The target is a BLUF domain-containing protein from Alphaproteobacteria.

Target sequence: MLNYIIYYSFSRSEVSSIELEGILRKARDWNQAHEITGLLIYRFNKMFKRGNFLQIIEGPKNSILLAWERISADPRHHTITVLEDGNFVERNFSAWSMGLKNLDTEMLREVPGFININNDHFWSNPNNLKPTALELLRNFYDMG

Starting nanobody, numbered sequentially along the chain: EVQLVESGGGLVQAGGSLRLSCVASGITVSNSFMAWYRQPPGNERDWVATIFKDLKFYADSVKGRFTVSRDNAKNTLYLQMNSLEPEDTATYYCWDMFTGIWGQGTLVTVSS

A model of the two together, with the target as the first chain:
Amino acid sequence: MLNYIIYYSFSRSEVSSIELEGILRKARDWNQAHEITGLLIYRFNKMFKRGNFLQIIEGPKNSILLAWERISADPRHHTITVLEDGNFVERNFSAWSMGLKNLDTEMLREVPGFININNDHFWSNPNNLKPTALELLRNFYDMG
Amino acid sequence: EVQLVESGGGLVQAGGSLRLSCVASGITVSNSFMAWYRQPPGNERDWVATIFKDLKFYADSVKGRFTVSRDNAKNTLYLQMNSLEPEDTATYYCWDMFTGIWGQGTLVTVSS
């Protein structure tokens, strides 16, 4: 039995490309070591200089509990809102990956675990996601 | 410029109902990722409900009692609040994720 959490949050007002690379590398290593797969999306609004995170993580119960403690205490974001949590029979993602929207990603293109979220090939098996959860993730990264 | 203006707050007895409105300008409500939050007196803002296209999510404390919706013709987000309890007393804020803009809030007071 795998647990999952879907949440969104506010980033702090200034999340640099260097910070985003740090998030990607550190989170990917930690998640891999703890059998966590999923997707983190960071969207940036250039006009208002603000960003948001949306994440789904899936994995063993104890790993998800530890990850949630880390996420909840992370000072890089605030106003963290759990939209959905629950259980899966089998994984929906083959790895833990990060995508960026409305931000120059040139320096991140070669970093392991970075994905182009306009390309759906990062999905491994979405069949066990609730239709609302899948639609949320797709709509979040597809919006303008 | 983006602006969100809440209205519809007031004093209501426990068990009663209110509908809050959030009129938006500078964004189109139909395509926005928007939410209602509330701030009880002396406490932090708490999440109430989120709407994104046709998707709706609710905090456990309000499921079955509150409904978020929108009227695209009026560019307005609504929060229908039924079976109100004293614990629902708070200033209610409308929020848009992509711009990060908050409204000014509307006070709801639920008396026992």

All structures and outcomes here are computational predictions, and none has been tested by experiment.

The first design carries F33E in CDR1 and is predicted to bind worse than the starting nanobody, the initial reference. The binder's Phe33 lies against Tyr8, Leu136 and Phe140 of the target. Glutamate gives these up for a salt bridge with target Arg43 and a contact with Met143, while binder Thr50 and Phe98 lose their packing with Tyr8 and Met143, respectively. The ion pair apparently does not repay the loss of nonpolar contact.

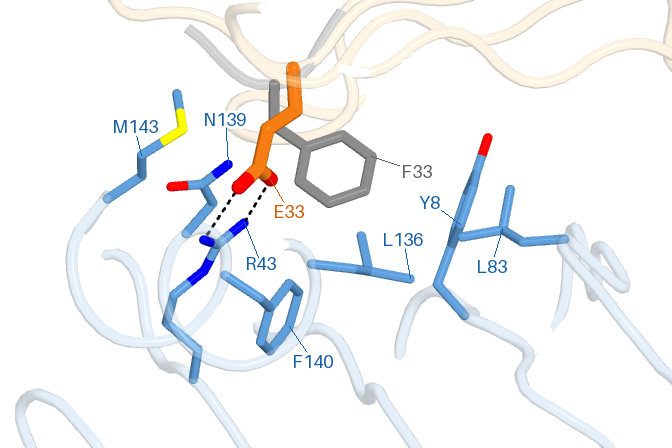
F33E beside target Tyr8, Arg43, Leu136 and Phe140, with the old side chain gray, the new one orange and target residues blue. Here and below, any dashes link polar atoms that lie close in one sampled model; some don't hold up in repeat predictions, and the text doesn't count them.

With F52Y in CDR2, computed binding goes down sharply. The binder's Phe52 sits among Leu136, Asn139, Phe140 and Met143 of the target, and the variant cannot be placed reliably. Tyrosine adds only a hydroxyl, so this largely nonpolar site may lack either room or a hydrogen-bonding partner for it.

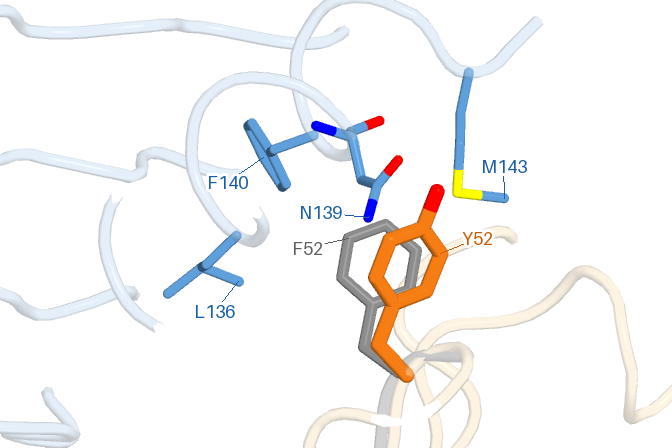
F52Y laid onto the reference pose, with target Leu136, Asn139, Phe140 and Met143.

The pair F33M/F57N underperforms by a wide margin in silico. Both mutations remove a binder ring from target Leu136, with Phe33 also serving Tyr8 and Phe140, and Phe57 serving Leu83. Methionine remains hydrophobic, whereas asparagine is short and polar, a less natural partner for leucines. No dependable pose emerges, however, and the two effects cannot be separated.

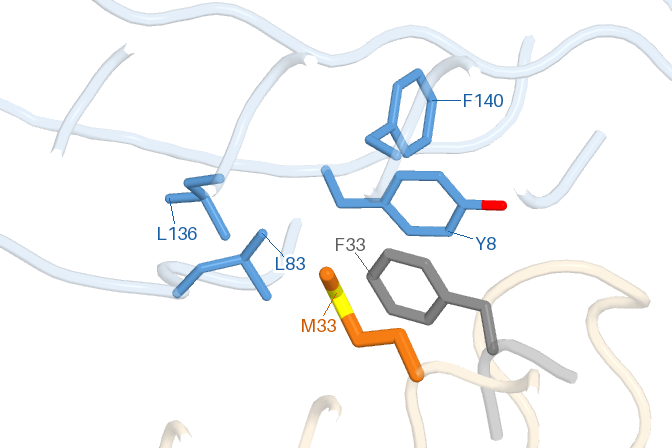
F33M with target Tyr8, Leu83, Leu136 and Phe140.

N31Q/F52R/L55F is predicted to diminish binding greatly. Binder Asn31 only grazes target Met143, but the other mutations alter close contacts. Arginine brings a charge to the site around target Leu136 and Phe140, and phenylalanine enlarges binder Leu55, which rests on Thr132, Glu135 and Leu136 of the target helix. Either could be disruptive, though the binding mode is too uncertain to tell.

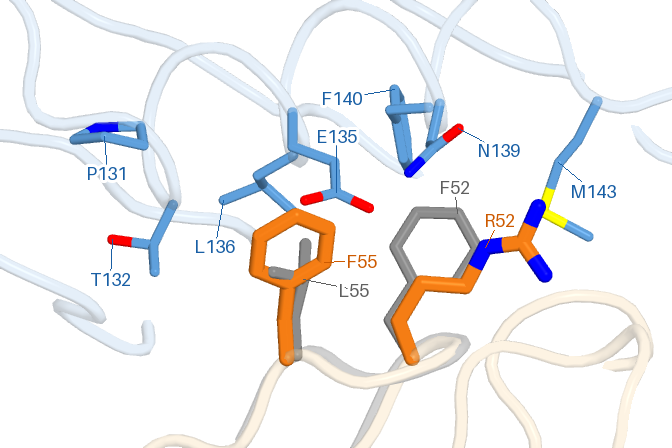
F52R and L55F laid onto the reference pose, near target Thr132, Glu135, Leu136 and Phe140.

For F57I/W95M/M97H, the predicted effect is strongly negative. In the reference, binder Phe57 covers target Leu83 and Leu136. In CDR3, Trp95 meets target Tyr8 and Phe10, and Met97 meets Tyr8, Asn52 and Phe140. The design thus reshapes contacts on both the strands and the helix at once, and without a trustworthy pose no single cause stands out.

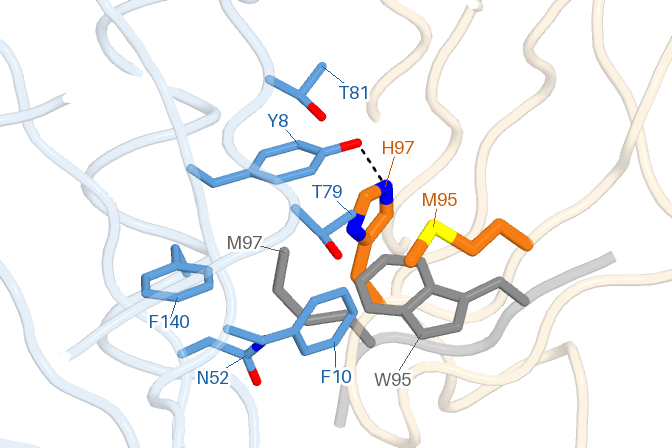
M97H and W95M with target Tyr8, Phe10, Asn52 and Phe140.

F33L/T99V/I101V is predicted to bind worse. Binder Leu33 retains target Leu136 but no longer reaches Tyr8 or Phe140. Val99 trades the threonine's contact with target Phe48 and backbone hydrogen bond to Arg50 for a backbone bond to Asn45. Val101 takes up Phe48, which binder Val2 releases, and binder Thr50 and Phe52 lose packing with Tyr8 and Phe140, respectively. Thinner coverage of these two target rings is a plausible cause, and the starting nanobody remains the reference.

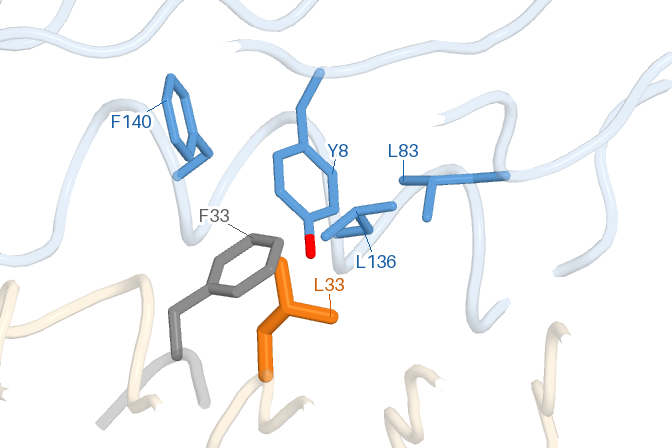
F33L with target Tyr8, Leu83, Leu136 and Phe140.

W95T outperforms the reference in silico and replaces it. The binder's tryptophan lies against target Tyr8 and Phe10, whereas threonine merely brushes Phe10. Binder Lys53 gains target Met143, while Thr50 loses its packing with Tyr8. These contacts do not readily explain the gain, although a smaller residue may let CDR3 settle more comfortably against the target.

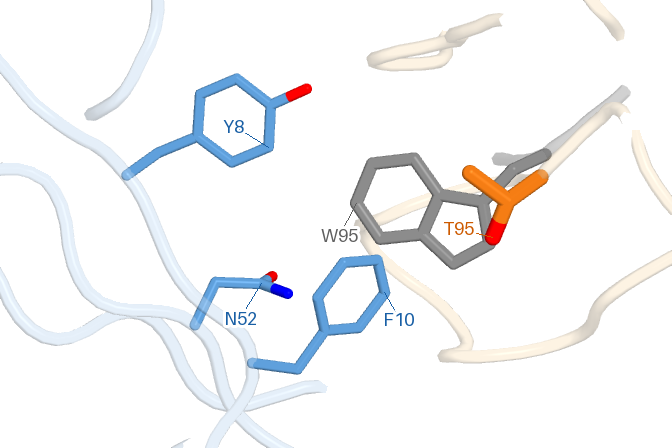
W95T with target Tyr8, Phe10 and Asn52.

Computed binding goes up with F33M/K53I/M97F, which becomes the new reference. Binder Met33 keeps target Tyr8 and Phe140 but lets go of Leu136. Ile53 adds target Glu135 to the lysine's contacts with Asn139 and Met143. Phe97 preserves the contacts with Tyr8 and Phe10 and the backbone hydrogen bond to target Asn52, and also presses against Ser9, Asn52 and Phe140. Binder Thr50 regains its packing with Tyr8. The broader fit probably helps, though the credit belongs to the set. Methionine at position 33 is evidently acceptable here, which casts suspicion on F57N in the earlier pair.

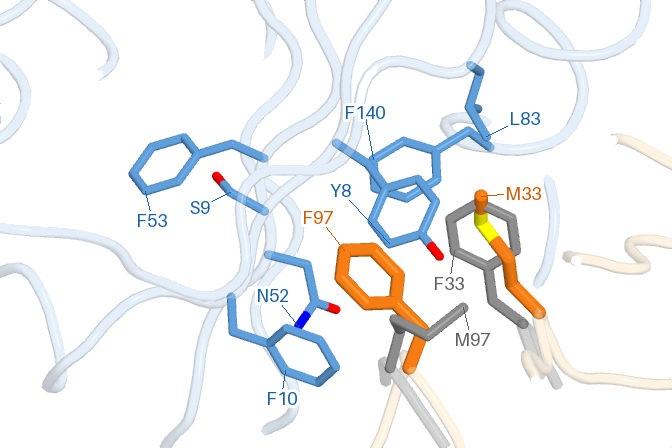
M97F and F33M with target Tyr8, Ser9, Phe10, Asn52 and Phe140.

S32Q/L55F/T99G is predicted to bind far worse, and its placement on the target is unresolved. Binder Ser32 has only a glancing contact with target Met143, while glycine removes the side chain that Thr99 sets against target Phe48 and may loosen CDR3. L55F again accompanies a large decline, suggesting limited room beside target Thr132, Glu135 and Leu136, but it is not tested alone.

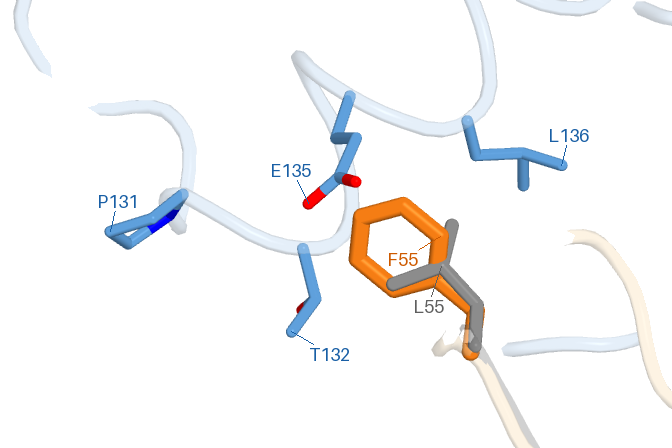
L55F laid onto the reference pose, with target Pro131, Thr132, Glu135 and Leu136.

The combination I53K/F57Y/T95W has a large negative predicted effect. Binder Tyr57 keeps both target Leu83 and Leu136, so the visible losses lie elsewhere. Lys53 holds only target Asn139, and the restored Trp95 meets Thr79 instead of Phe10. Binder Met33 loses Phe140, Leu55 loses Thr132, and Phe97 loses its backbone hydrogen bond to target Asn52. This loosening fits the idea that tryptophan is too bulky at position 95, though the lysine may contribute.

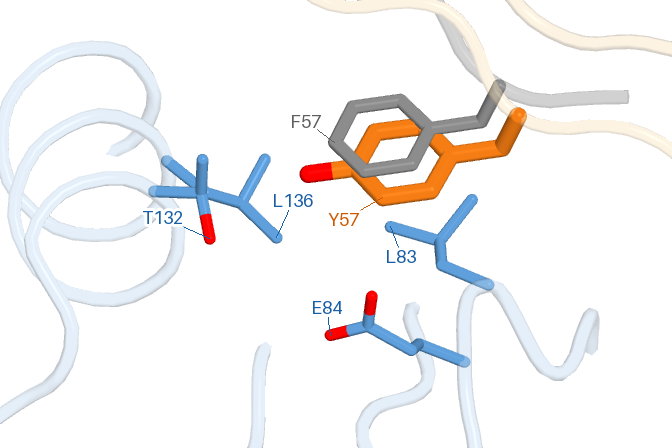
F57Y with target Leu83, Glu84, Thr132 and Leu136.

F57K/I101P sends computed binding steeply down and yields no reliable pose. Lysine puts a charge where the binder's ring covers target Leu83 and Leu136. Proline replaces Ile101, which in this reference touches target Phe48, and constrains the backbone at the end of CDR3. Either change could account for the decline.

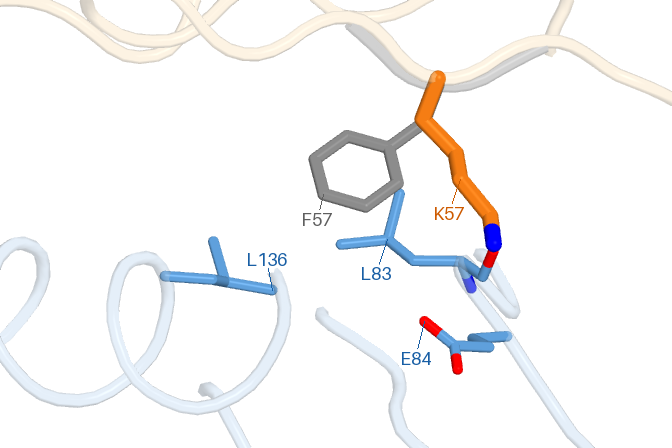
F57K laid onto the reference pose, with target Leu83, Glu84 and Leu136.

I53T/T99Y/I101R underperforms markedly in silico. Binder Thr53 keeps target Asn139 but loses Glu135 and Met143, and Thr50 loses packing with Tyr8. Arg101 abandons target Phe48 and comes close to Arg50, where the positive charges should repel. Tyr99 retains Phe48 and adds a contact with Asn45 and a backbone hydrogen bond to Arg50, but these gains appear insufficient.

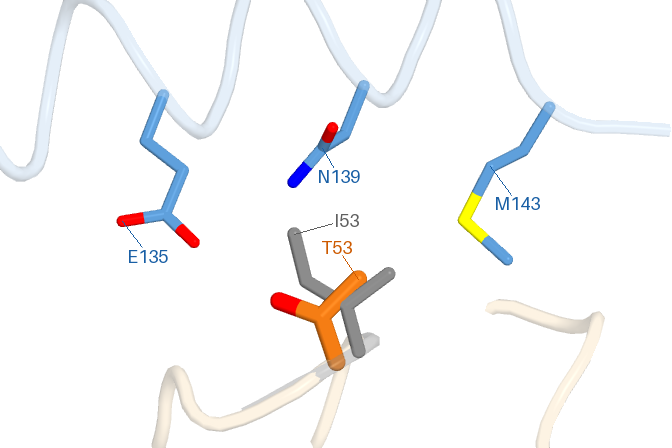
I53T with target Glu135, Asn139 and Met143.

I101W leaves predicted binding essentially unchanged, and the reference keeps its isoleucine. Both binder side chains rest against Phe48 in a target loop. The larger ring finds no further partner, suggesting that the site accepts hydrophobic bulk without rewarding it.

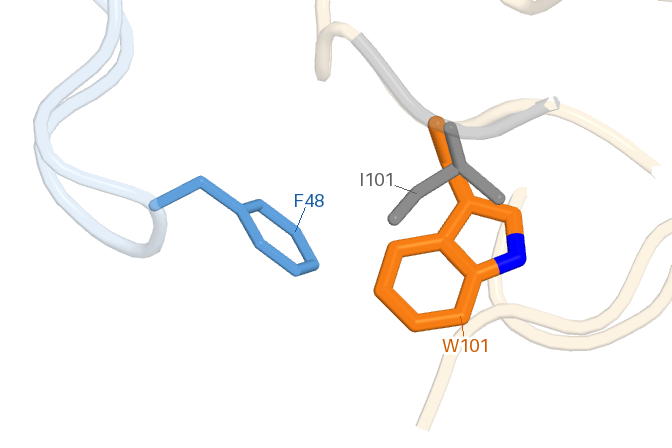
I101W with target Phe48.

T50F/D96Y is predicted to diminish binding severely, with no credible arrangement of the complex. Binder Thr50 both lies against target Tyr8 and hydrogen bonds to it, and phenylalanine cannot supply that side-chain bond and needs much more room. Binder Asp96 only skims target Phe10, but a tyrosine there could also disturb CDR3.

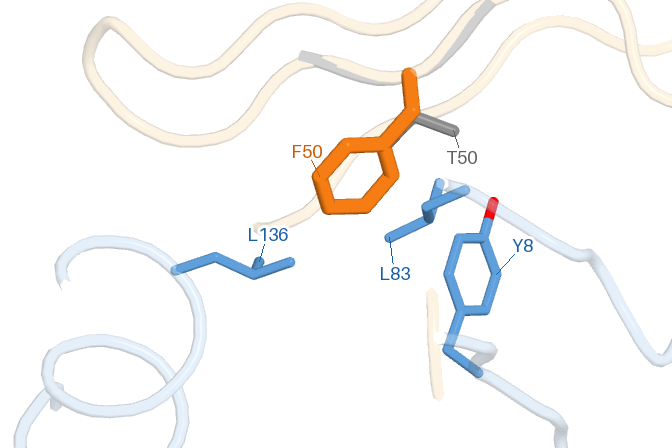
T50F laid onto the reference pose, with target Tyr8, Leu83 and Leu136.

With F57Y/F97N the predicted effect is positive, and both mutations pass into the reference. Binder Tyr57 keeps target Leu83 but releases Leu136. Asn97 gives up Phe140, yet retains Tyr8, Phe10 and the contacts with target Asn52, including the backbone hydrogen bond. It also forms a hydrogen bond to the backbone of target Ser9, while binder Thr95 now lies properly against Phe10. An amide is well suited to pairing with the exposed backbone of a strand, which may explain the gain, although neither mutation is isolated.

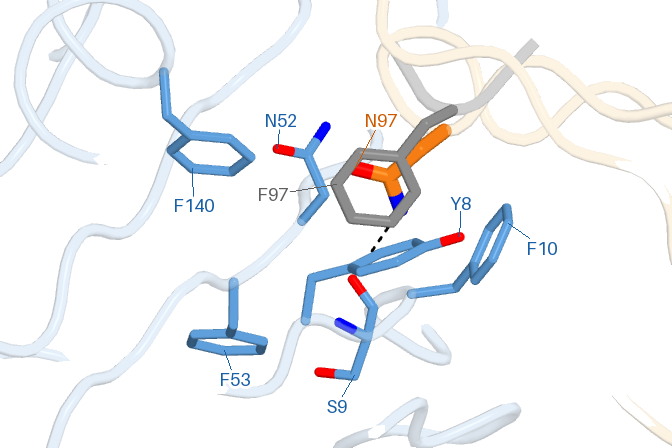
F97N with target Tyr8, Ser9, Phe10, Asn52 and Phe140.

S30L/L55K/Y57N is predicted to bind much worse and cannot be positioned with confidence. Binder Ser30 is marginal, just reaching target Met143. Lys55 might in principle pair with target Glu135, but it removes a leucine from beside Thr132 and Leu136, while Asn57 takes the ring away from Leu83. The loss of nonpolar cover in CDR2 is a likely explanation.

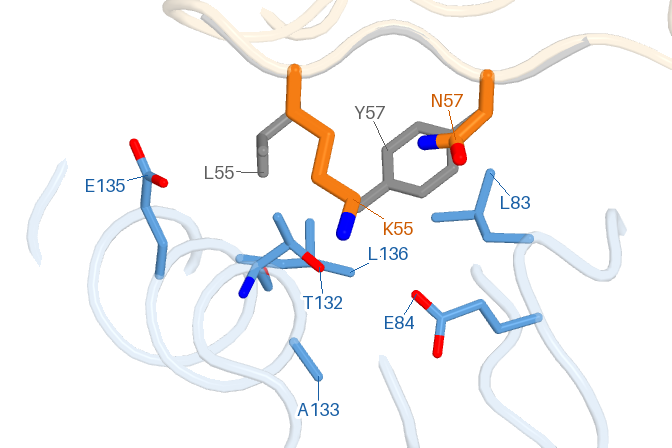
L55K and Y57N laid onto the reference pose, near target Leu83, Thr132, Glu135 and Leu136.

The best design overall is therefore F33M/K53I/F57Y/W95T/F97N, with the last mutation amounting to M97N relative to the start. It has a confidently modelled interface and is predicted to bind far better than the starting nanobody.

Final sequence: EVQLVESGGGLVQAGGSLRLSCVASGITVSNSMMAWYRQPPGNERDWVATIFIDLKYYADSVKGRFTVSRDNAKNTLYLQMNSLEPEDTATYYCTDNFTGIWGQGTLVTVSS

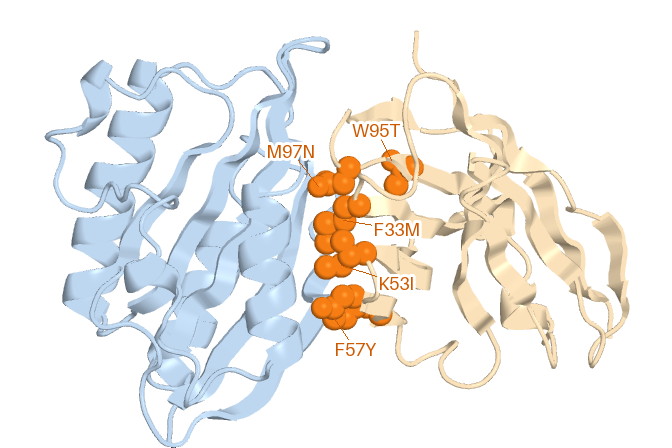
The final complex, with the target pale blue, the binder pale orange and side chains that differ from the start as orange spheres.

Against the target helix from Thr132 to Phe140 and the nearby Met143, the predictions favor a hydrophobic CDR2, with phenylalanine at 52, isoleucine at 53 and leucine at 55. They also favor an aromatic ring at binder position 57 over target Leu83, and a nonpolar residue at 33 that reaches both Tyr8 and Phe140, as methionine and phenylalanine do.

On the target strands, the preferred arrangement combines packing with well-placed hydrogen bonds. Binder Tyr37 and Thr50 bond to Tyr8, Trp47 covers Thr81 and Leu83, a small Thr95 meets Phe10, and Asn97 bonds to the Ser9 backbone and to Asn52. Binder Phe98 spans target Arg43, Phe140 and Met143, while isoleucine or tryptophan at 101 covers Phe48.

The predictions argue against glutamate at binder position 33, a hydroxyl on the ring at 52 and tryptophan at 95. With less certainty, since these changes come only in combinations, they also disfavor extra bulk at 50 or 55, charge at 52 or 55, loss of the ring at 57, and a positive charge at 101 near the target's Arg50.